Engineer: What surface does this antibody Fv cover on the target, an HTH dtxR-type domain-containing protein from Oscillospiraceae?

Target: MEELTSTHLRYLLAIYQIAKLERDVCSTSISQFLNVSGPSVSRMLGVLTQKKLIAKMRYSKIYLTDKGFLLARELDKKVTLLKERIPRMGIPMTEEEIEQVAFALAELIANR

Starting Fv: VH: QVQLQQPGAELVKPGASVKLSCKASGYDFTDHSIHWVKQRPGHGLEWIGEIDPENGKTNYNEKIQKKATLTADKSSSTAFMQLSSLTSEDSAVYYCARSEYNTLLAVWGAGTTVTVSS VL: DILLTQSPAILSVSPGERVSFSCRASQSVEGLLHWYQQRTNGSPRLLIKYADFKESGIPSRFSGSGSGTDFTLSINSVESEDIANYYCQQKKKQPWTFGSGTKLEIK

Predicted starting complex, target first:
């Protein structure tokens, strides 16, 4: 089994979170959600499709596979928990810093 | 708007065959598999099988006596299920349903009630 | 086949009450367990996918939980429109099997 990179996990989580907000998942919504270029999104979607974590339908509609969905959900649970707990540590952080730290910790646990 | 249209009822004699239709609209018919589900009174829901309309590949519930043959016609965006050698045990409501990618059944037809009368 | 056992067969509650529906699998289905609602004379409607993820347009009063073999569907404040049969379905291993169902009745 190949290990997933931080970027793989970040895109997978974004796809899950967009769906959770009841928004359409497509290259445009992913690009906006992550603030990354369209070509970068297109390349990563190809990689995730090859890894069988997403599937692409006609008109660029994107779905998580069973494997992709279960992985993204576990990651989202960890990120959500960490975003709740980190501010209680008493270290001043911006909301952006809290999110970055929460994701970094969740990724580390997922690779263990 | 995604829809699956099924005729409401079919009355058939024992030993005969019937071909049930499921007409899809509001999406590209070849993008999603069509599943068929049987519901007898008092017996809940039973998965019969699925067909991929793009290539005609089928997958059947092997634990049930094979009564069904699934086909799809791309030109009319219609999936079909033929039931053969009908008995009273085949009297049921038969649903078609469209899977989302990876098997979620989010869109259902209204069902066709098949009555096998002797 | 993976057998799904739903209990109880009938739930009878008053409007506004919290209810829970149980589904137990004969072997682990991981998180590949989905919940459907079927009203009288209606077709099944997908409510919850992957044990706990609400389908688009499903009211917030519905929730799901569980993994492996034990799963729960909950309605935190039952409304009259919730009168229906509720079915679980597993998609871990073919044949795709459904539970026997739980009928919700409102007093």
């Amino acid at each position: 089994m190949e290990e997933l990179t931080s970027t793989h996990l970040r895109y997978l989580l974004a796809i899950y979170q967009i769906a959770k907000l009841e928004r359409d998942v497509c290259s445009t919504s992913i690009s906006q959600f992550l603030n990354v270029s369209g070509p970068s999104v297109s390349r990563m979607l190809g990689v995730l499709t090859q890894k069988k974590l997403i599937a692409k339908m006609r008109y660029s509609k994107i779905y998580l596979t069973d494997k992709g969905f279960l992985l993204a959900r576990e990651l989202d649970k960890k990120v959500t928990l960490l975003k709740e707990r980190i501010p209680r540590m008493g270290i001043p952080m911006t909301e952006e810093e809290i999110e970055q730290v929460a994701f970094a910790l969740a990724e580390l646990i997922a690779n263990r | 708007q995604v829809q699956l249209q099924q005729p409401g009822a079919e009355l058939v004699k024992p030993g005969a065959s019937v071909k049930l239709s499921c007409k899809a609209s509001g999406y590209d018919f070849t993008d999603h598999s069509i599943h068929w589900v049987k519901q007898r009174p008092g017996h809940g829901l039973e998965w019969i099988g699925e067909i991929d309309p793009e290539n005609g590949k089928t997958n059947y519930n092997e634990k049930i006596q094979k009564k069904a043959t699934l086909t799809a016609d791309k030109s009319s965006s219609t999936a079909f299920m033929q039931l053969s050698s009908l008995t009273s045990e085949d009297s049921a409501v038969y649903y078609c349903a469209r899977s989302e990618y990876n098997t979620l059944l989010a869109v259902w037809g209204a069902g066709t009630t098949v009555t096998v009368s002797s | 086949d993976i057998l799904l056992t739903q209990s109880p067969a009938i739930l009878s509650v008053s409007p506004g009450e919290r209810v829970s529906f149980s589904c137990r699998a004969s072997q682990s289905v991981e998180g590949l367990l989905h919940w459907y609602q079927q009203r009288t004379n209606g077709s099944p409607r997908l409510l919850i996918k992957y044990a706990d993820f609400k389908e688009s347009g499903i009211p917030s009063r519905f929730s799901g939980s569980g993994s492996g073999t034990d799963f729960t569907l909950s309605i935190n404040s039952v409304e009259s429109e919730d009168i229906a049969n509720y079915y679980c379905q597993q998609k871990k291993k073919q044949p795709w099997t459904f539970g026997s169902g739980t009928k919700l009745e409102i007093k």

Analyst: It spans a helical face and neighbouring strands. The light chain (LC) covers the target's helices around Tyr16 and from Asp66 to Lys77, while the heavy chain (HC) reaches strand residues Met57, Arg58 and Tyr63. Numbering is sequential along each chain. All structures and binding effects here are model predictions, and experiments might show otherwise.

Engineer: Call the best design so far the template. How does HC D31Q/N102I with LC E30N rank against it?

Analyst: The template is predicted to bind more strongly. Neutral HC Gln31 loses the aspartate's salt bridge to target Arg58, and HC Asp28 loses its bridge there too, which probably explains the drop. The other replaced residues had only marginal contacts.

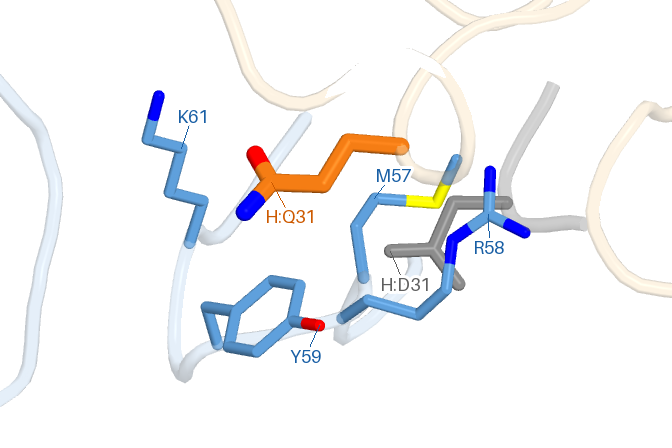
HC D31Q beside target Arg58, with the old side chain gray, the new one orange and target residues blue. These views use one predicted model apiece and draw its polar contacts as dashes; some don't hold up in repeat predictions, and the text doesn't count them.

Engineer: Does HC D28T with LC F53W/K92A improve recognition?

Analyst: No, predicted recognition is about the same, so the template stays. HC Thr28 trades a salt bridge with target Arg58 for a hydrogen bond. LC Trp53 covers the same target patch as phenylalanine: Tyr16, Ala19, Lys20 and Phe69. LC position 92 makes no lasting contact either way.

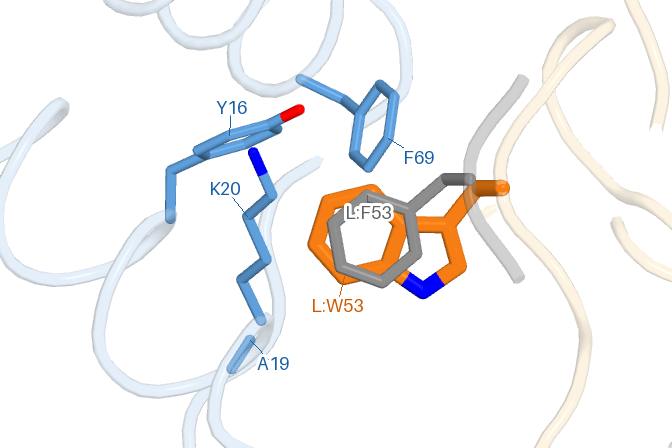
LC F53W among target Tyr16, Ala19, Lys20 and Phe69.

Engineer: Is HC D28S/E100P with LC D52Y an improvement or a regression?

Analyst: A large predicted regression, with no reliable placement on the target. The replacements remove the charges that pair HC Asp28 with target Arg58 and LC Asp52 with target Arg73 and Lys77. Proline may also reshape HC CDR3.

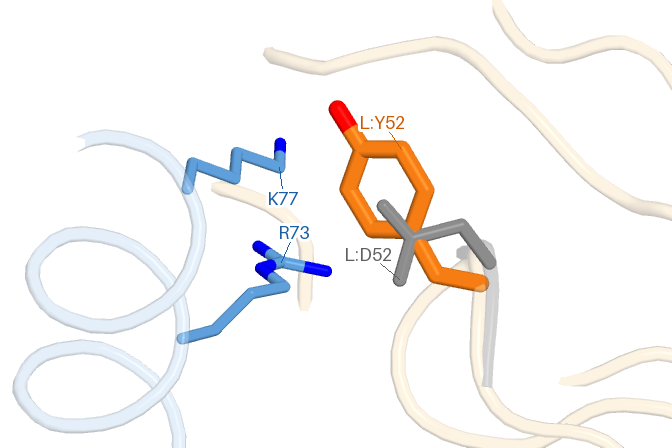
LC D52Y near target Arg73 and Lys77, overlaid on the template's pose.

Engineer: Rank HC D28A with LC L32I/Y50F against the template.

Analyst: The template is expected to bind far more strongly, and the variant's position is uncertain. LC Phe50 lacks the hydroxyl that bonds to target Asp66, while LC Ile32 changes the shape resting against target Asp66 and Leu70. HC Ala28 also gives up a charge, so the blame can't be assigned.

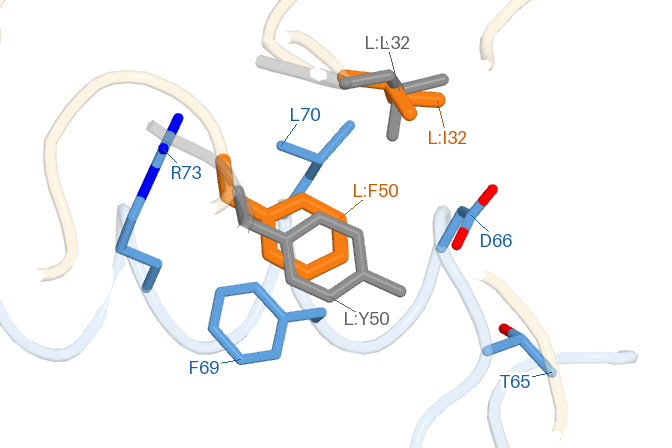
LC Y50F and L32I near target Asp66, Phe69 and Leu70.

Engineer: Does HC D31E with LC F53R/S56P improve recognition?

Analyst: No, predicted recognition worsens sharply, leaving no dependable binding geometry. LC Arg53 would bring positive charge to a largely hydrophobic patch beside target Lys20, a plausible mismatch. Lengthening the acid at HC 31 or stiffening LC CDR2 may contribute.

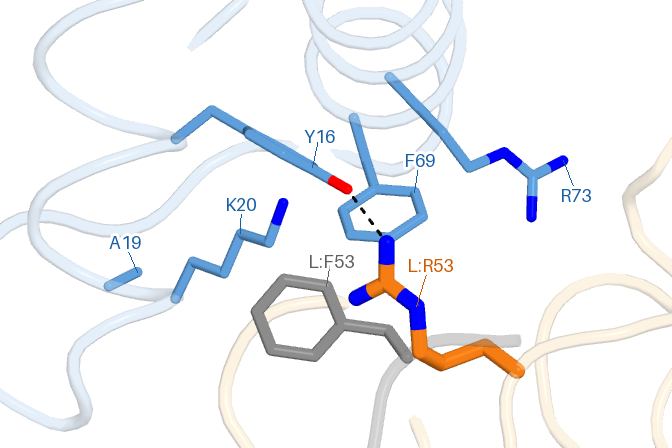
LC F53R near target Tyr16, Ala19, Lys20 and Phe69.

Engineer: Is HC D28Y/D31E with LC D52S a gain or a loss?

Analyst: A large predicted loss. HC Tyr28 still leans on target Arg58 and HC Glu31 grazes it, but neither forms a salt bridge. LC Ser52 loses target Arg73 and Lys77. Charge pairing thus fails at both ends of the interface, and keeping an acid at HC 31 evidently isn't enough here.

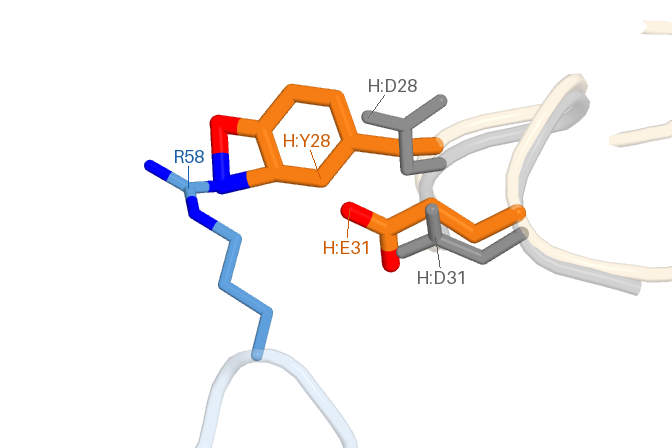
HC D31E and D28Y at target Arg58, with the old binder overlaid on the new pose.

Engineer: Which binds more strongly, the template or HC D28T/Y101P with LC K92A?

Analyst: The variant appears stronger in the predictions and becomes the template. In HC CDR3, Pro101 keeps tyrosine's contacts with target Met57 and Tyr63 but loses Ala55. HC Thr28 rests against target Arg58, and LC Ala92 stays clear. Those two also appeared in the earlier on-par variant, which points toward proline, perhaps because its compact ring steadies the loop.

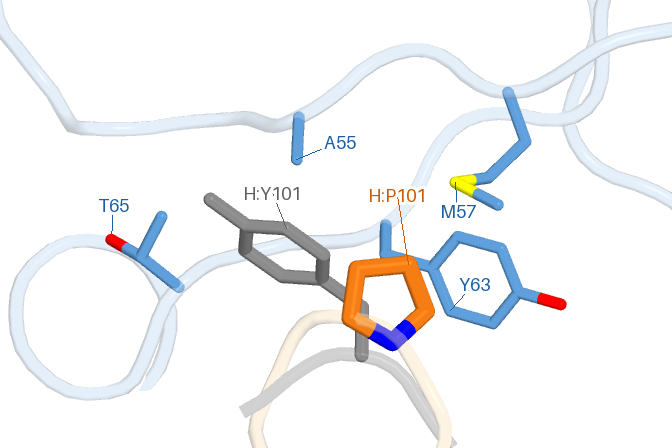
HC Y101P beside target Ala55, Met57 and Tyr63.

Engineer: Does HC E100D with LC Y50T/F53L improve recognition?

Analyst: No, it is predicted to be much worse, and no trustworthy complex emerges. The LC loses both aromatic rings lying against target Phe69, and threonine is probably too short to reach target Asp66. Shortening HC Glu100 also risks its hydrogen bond to target Tyr63.

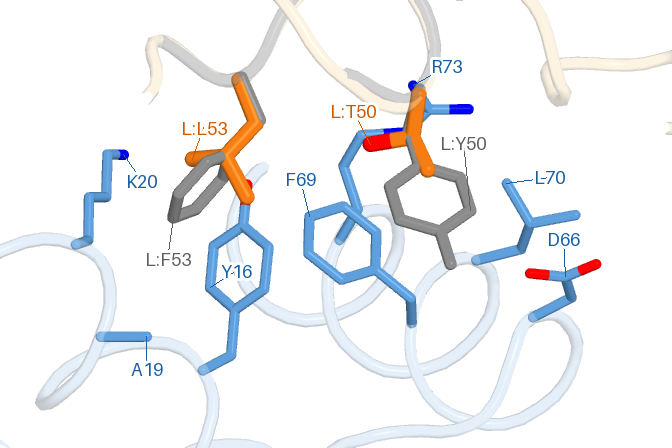
LC Y50T and F53L near target Tyr16, Asp66 and Phe69, overlaid on the template's pose.

Engineer: Is HC D31F/H32F with LC A51Y an improvement or a regression?

Analyst: A predicted regression. LC Tyr51 gains a firmer contact with target Arg73 and a hydrogen bond to Lys77, and HC Phe32 retains target Met57. HC Phe31 touches target Arg58 but cannot pair with its charge, a loss that may outweigh the additions.

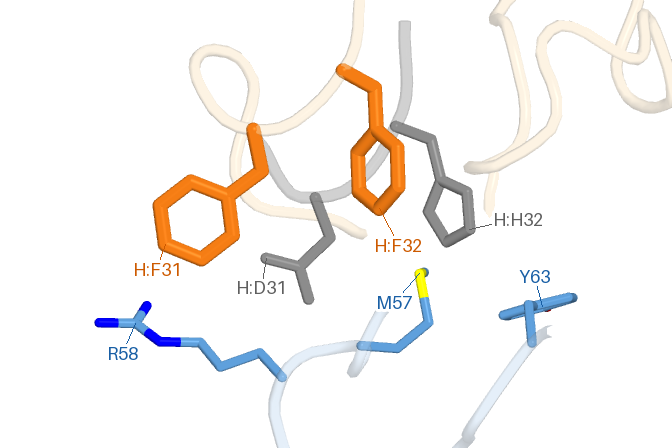
HC D31F and H32F beside target Met57 and Arg58.

Engineer: Rank HC T103G with LC F53W/E55M against the template.

Analyst: The variant is predicted to bind more strongly, so it is the new template. LC Trp53 spreads a larger ring over the same target patch. HC Gly103 and LC Met55 make no persistent contacts, yet HC Asn102 now meets target Tyr63 and LC Asp52 settles against target Arg73. Glycine may let its loop adjust. Tryptophan brought no evident gain in its earlier combination, so it can't take sole credit.

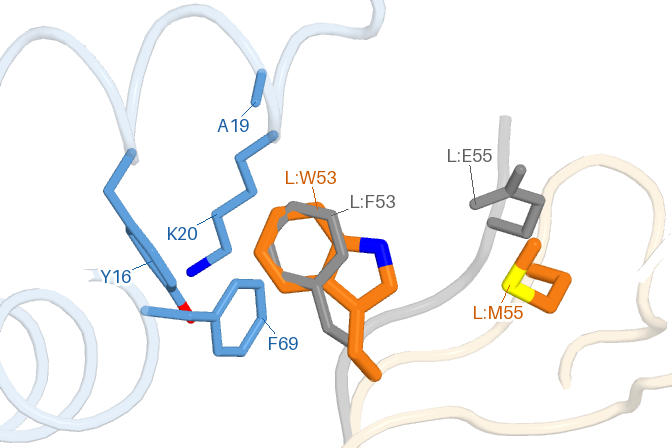
LC F53W and E55M near target Tyr16, Ala19, Lys20 and Phe69.

Engineer: Does LC W53F/K93Q/W96F improve recognition?

Analyst: No, predicted recognition worsens. The smaller LC Phe53 loses target Ala19, although LC Lys49 gains contact with target Phe69 and LC Ser56 with target Glu22. That suggests tryptophan suits this template better. The other replacements lie off the interface, but could act indirectly.

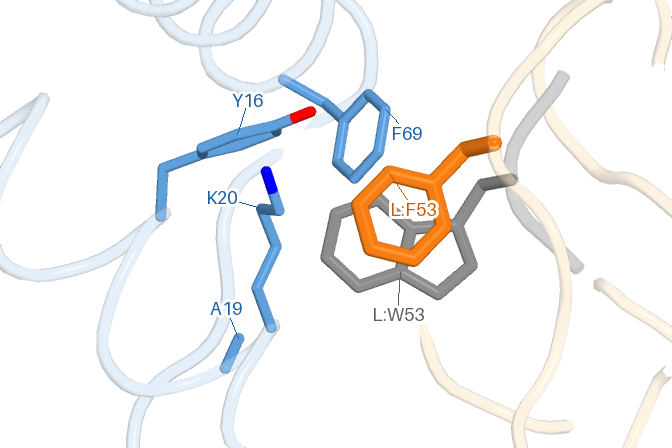
LC W53F among target Tyr16, Ala19, Lys20 and Phe69.

Engineer: Is LC L32Q/Y50R/D52V a gain or a loss?

Analyst: A large predicted loss, with the binding mode left unresolved. Gln32 puts a polar group by target Leu70, Arg50 replaces the ring against target Phe69, and Val52 cannot pair with target Arg73 or Lys77. Any of these could be responsible.

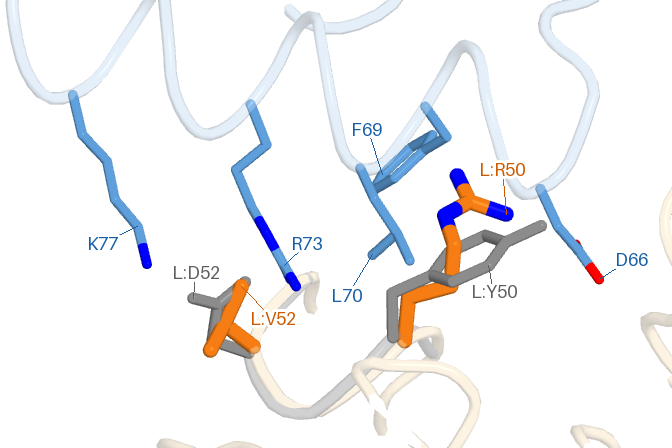
LC Y50R and D52V near target Asp66, Phe69, Arg73 and Lys77, overlaid on the template's pose.

Engineer: How does HC P101G with LC G31A/L32D rank?

Analyst: The template is expected to be far stronger, and the variant can't be placed reliably. HC Gly101 removes the ring against target Met57 and Tyr63 and probably loosens the loop. LC Asp32 could repel target Asp66. LC Ala31 alters only a fringe contact.

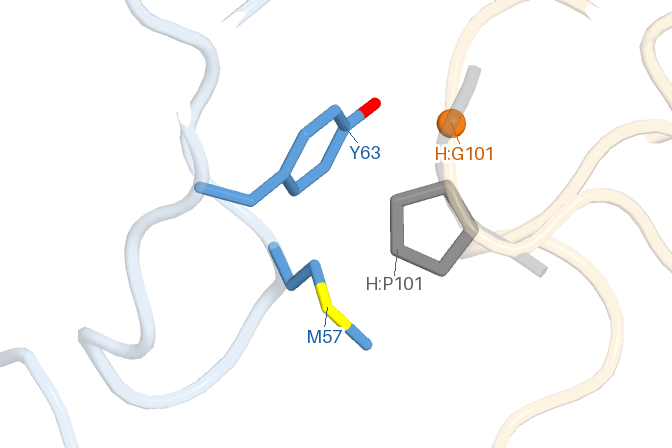
HC P101G beside target Met57 and Tyr63.

Engineer: Does LC L32K/D52E/S56D improve recognition?

Analyst: No, predicted recognition falls steeply, and the docking is uncertain. Ser56 hydrogen-bonds to target Glu22 in the template, so aspartate there would face a like charge. Glu52 may overreach its partners, and Lys32 replaces a hydrophobic contact with target Leu70, despite complementing target Asp66 in charge.

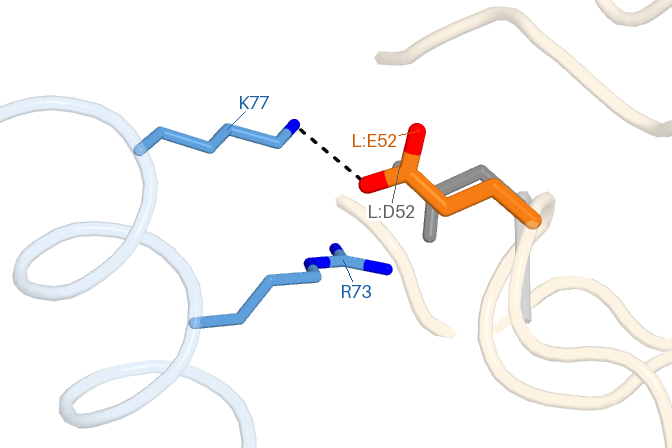
LC D52E near target Arg73 and Lys77.

Engineer: Is HC P101L with LC L32Y/K49L an improvement or a regression?

Analyst: A large predicted regression, without a credible bound arrangement. HC Leu101 stays hydrophobic but gives up proline's rigidity, and LC Tyr32 may crowd target Asp66 and Leu70. LC Lys49, a framework residue, only brushes target Phe69 in the template, so its role is unclear.

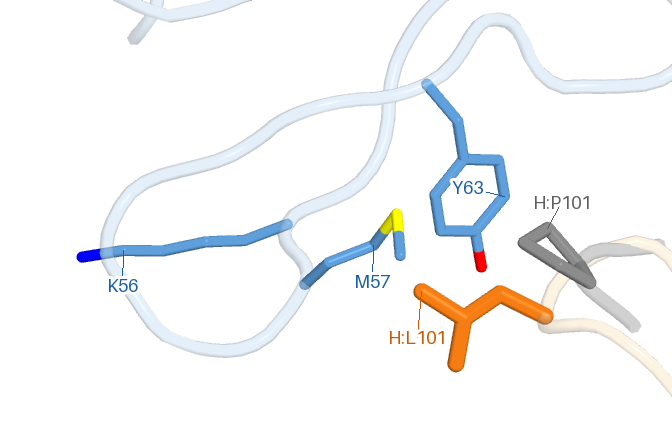
HC P101L near target Met57 and Tyr63, overlaid on the template's pose.

Engineer: Rank HC D31E with LC E30W/L32F against the template.

Analyst: The template is predicted to bind far more strongly, and the variant's orientation remains doubtful. LC Trp30 and Phe32 add bulk around target Leu70, where leucine may already fit closely. HC Glu31 again risks the salt bridge to target Arg58.

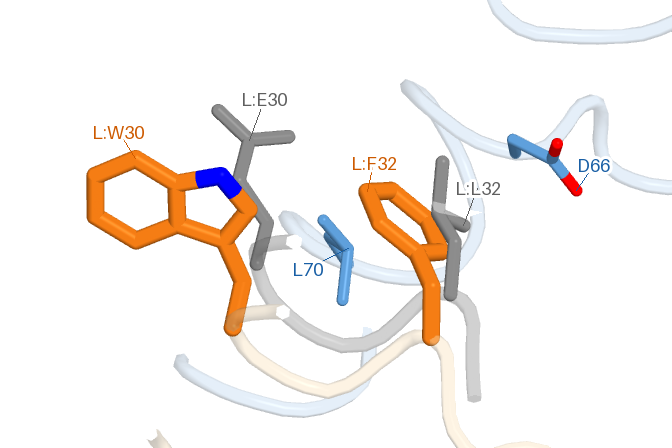
LC L32F and E30W near target Asp66 and Leu70.

Engineer: Does HC P101F with LC Y50F/D52E improve recognition?

Analyst: No, modelled recognition is much worse. LC Phe50 keeps target Phe69 and the backbone hydrogen bond with Arg73 but loses Asp66. LC Glu52 bridges to target Lys77 and no longer to Arg73. HC Phe101 shifts from target Met57 toward Leu64 while retaining Tyr63. Even the conservative replacements seem to disturb a precise fit.

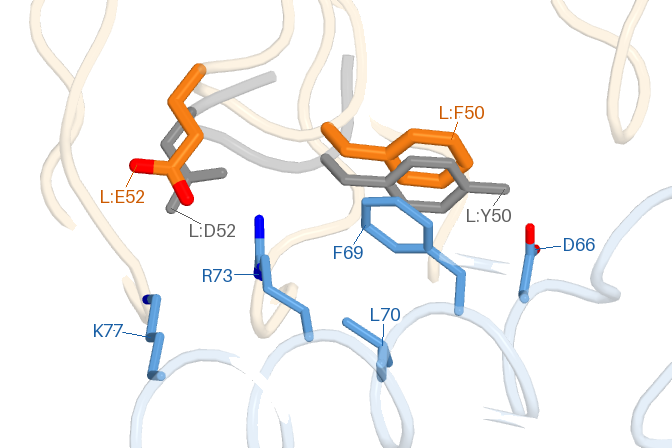
LC Y50F and D52E near target Asp66, Phe69, Arg73 and Lys77.

Engineer: Which design is best overall?

Analyst: The one carrying HC D28T/Y101P/T103G and LC F53W/E55M/K92A. It is predicted to bind far better than the start, with a confidently modelled interface.

Its sequence: VH: QVQLQQPGAELVKPGASVKLSCKASGYTFTDHSIHWVKQRPGHGLEWIGEIDPENGKTNYNEKIQKKATLTADKSSSTAFMQLSSLTSEDSAVYYCARSEPNGLLAVWGAGTTVTVSS VL: DILLTQSPAILSVSPGERVSFSCRASQSVEGLLHWYQQRTNGSPRLLIKYADWKMSGIPSRFSGSGSGTDFTLSINSVESEDIANYYCQQKAKQPWTFGSGTKLEIK

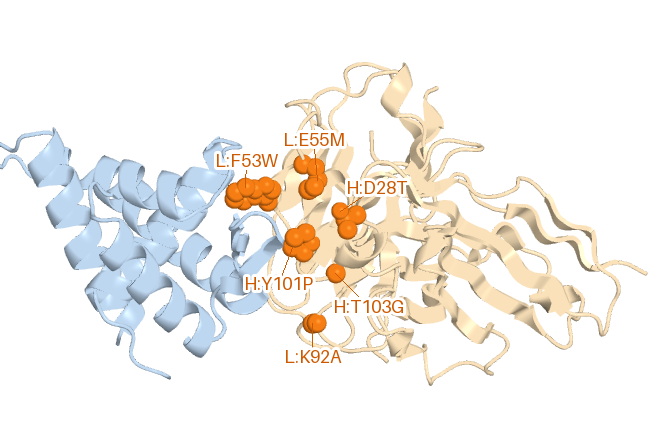
The final complex, with the target pale blue, the binder pale orange and side chains that differ from the start as orange spheres.

Engineer: So what does this target want from a binder?

Analyst: The predictions favor short acids at both ends: HC Asp31 for target Arg58, and LC Asp52 for target Arg73 and Lys77. On the helices, they favor LC Tyr50, with its ring against target Phe69 and its hydroxyl at Asp66, and LC Leu32 against target Leu70. A large aromatic, LC Trp53, suits the target's Tyr16, Ala19, Lys20 and Phe69 patch, and small, polar LC Ser56 bonds to target Glu22.

On the strands, they favor compact HC Pro101 against target Met57 and Tyr63. Beside it, HC Asn102 lies along target Tyr63, Thr65 and Asp66 and hydrogen-bonds to the Leu64 backbone.

They disfavor lengthening or neutralizing those aspartates, replacing LC Leu32 or Tyr50, and putting a nonaromatic side chain at LC 53. Since every variant combines replacements, these single-position preferences remain inferences.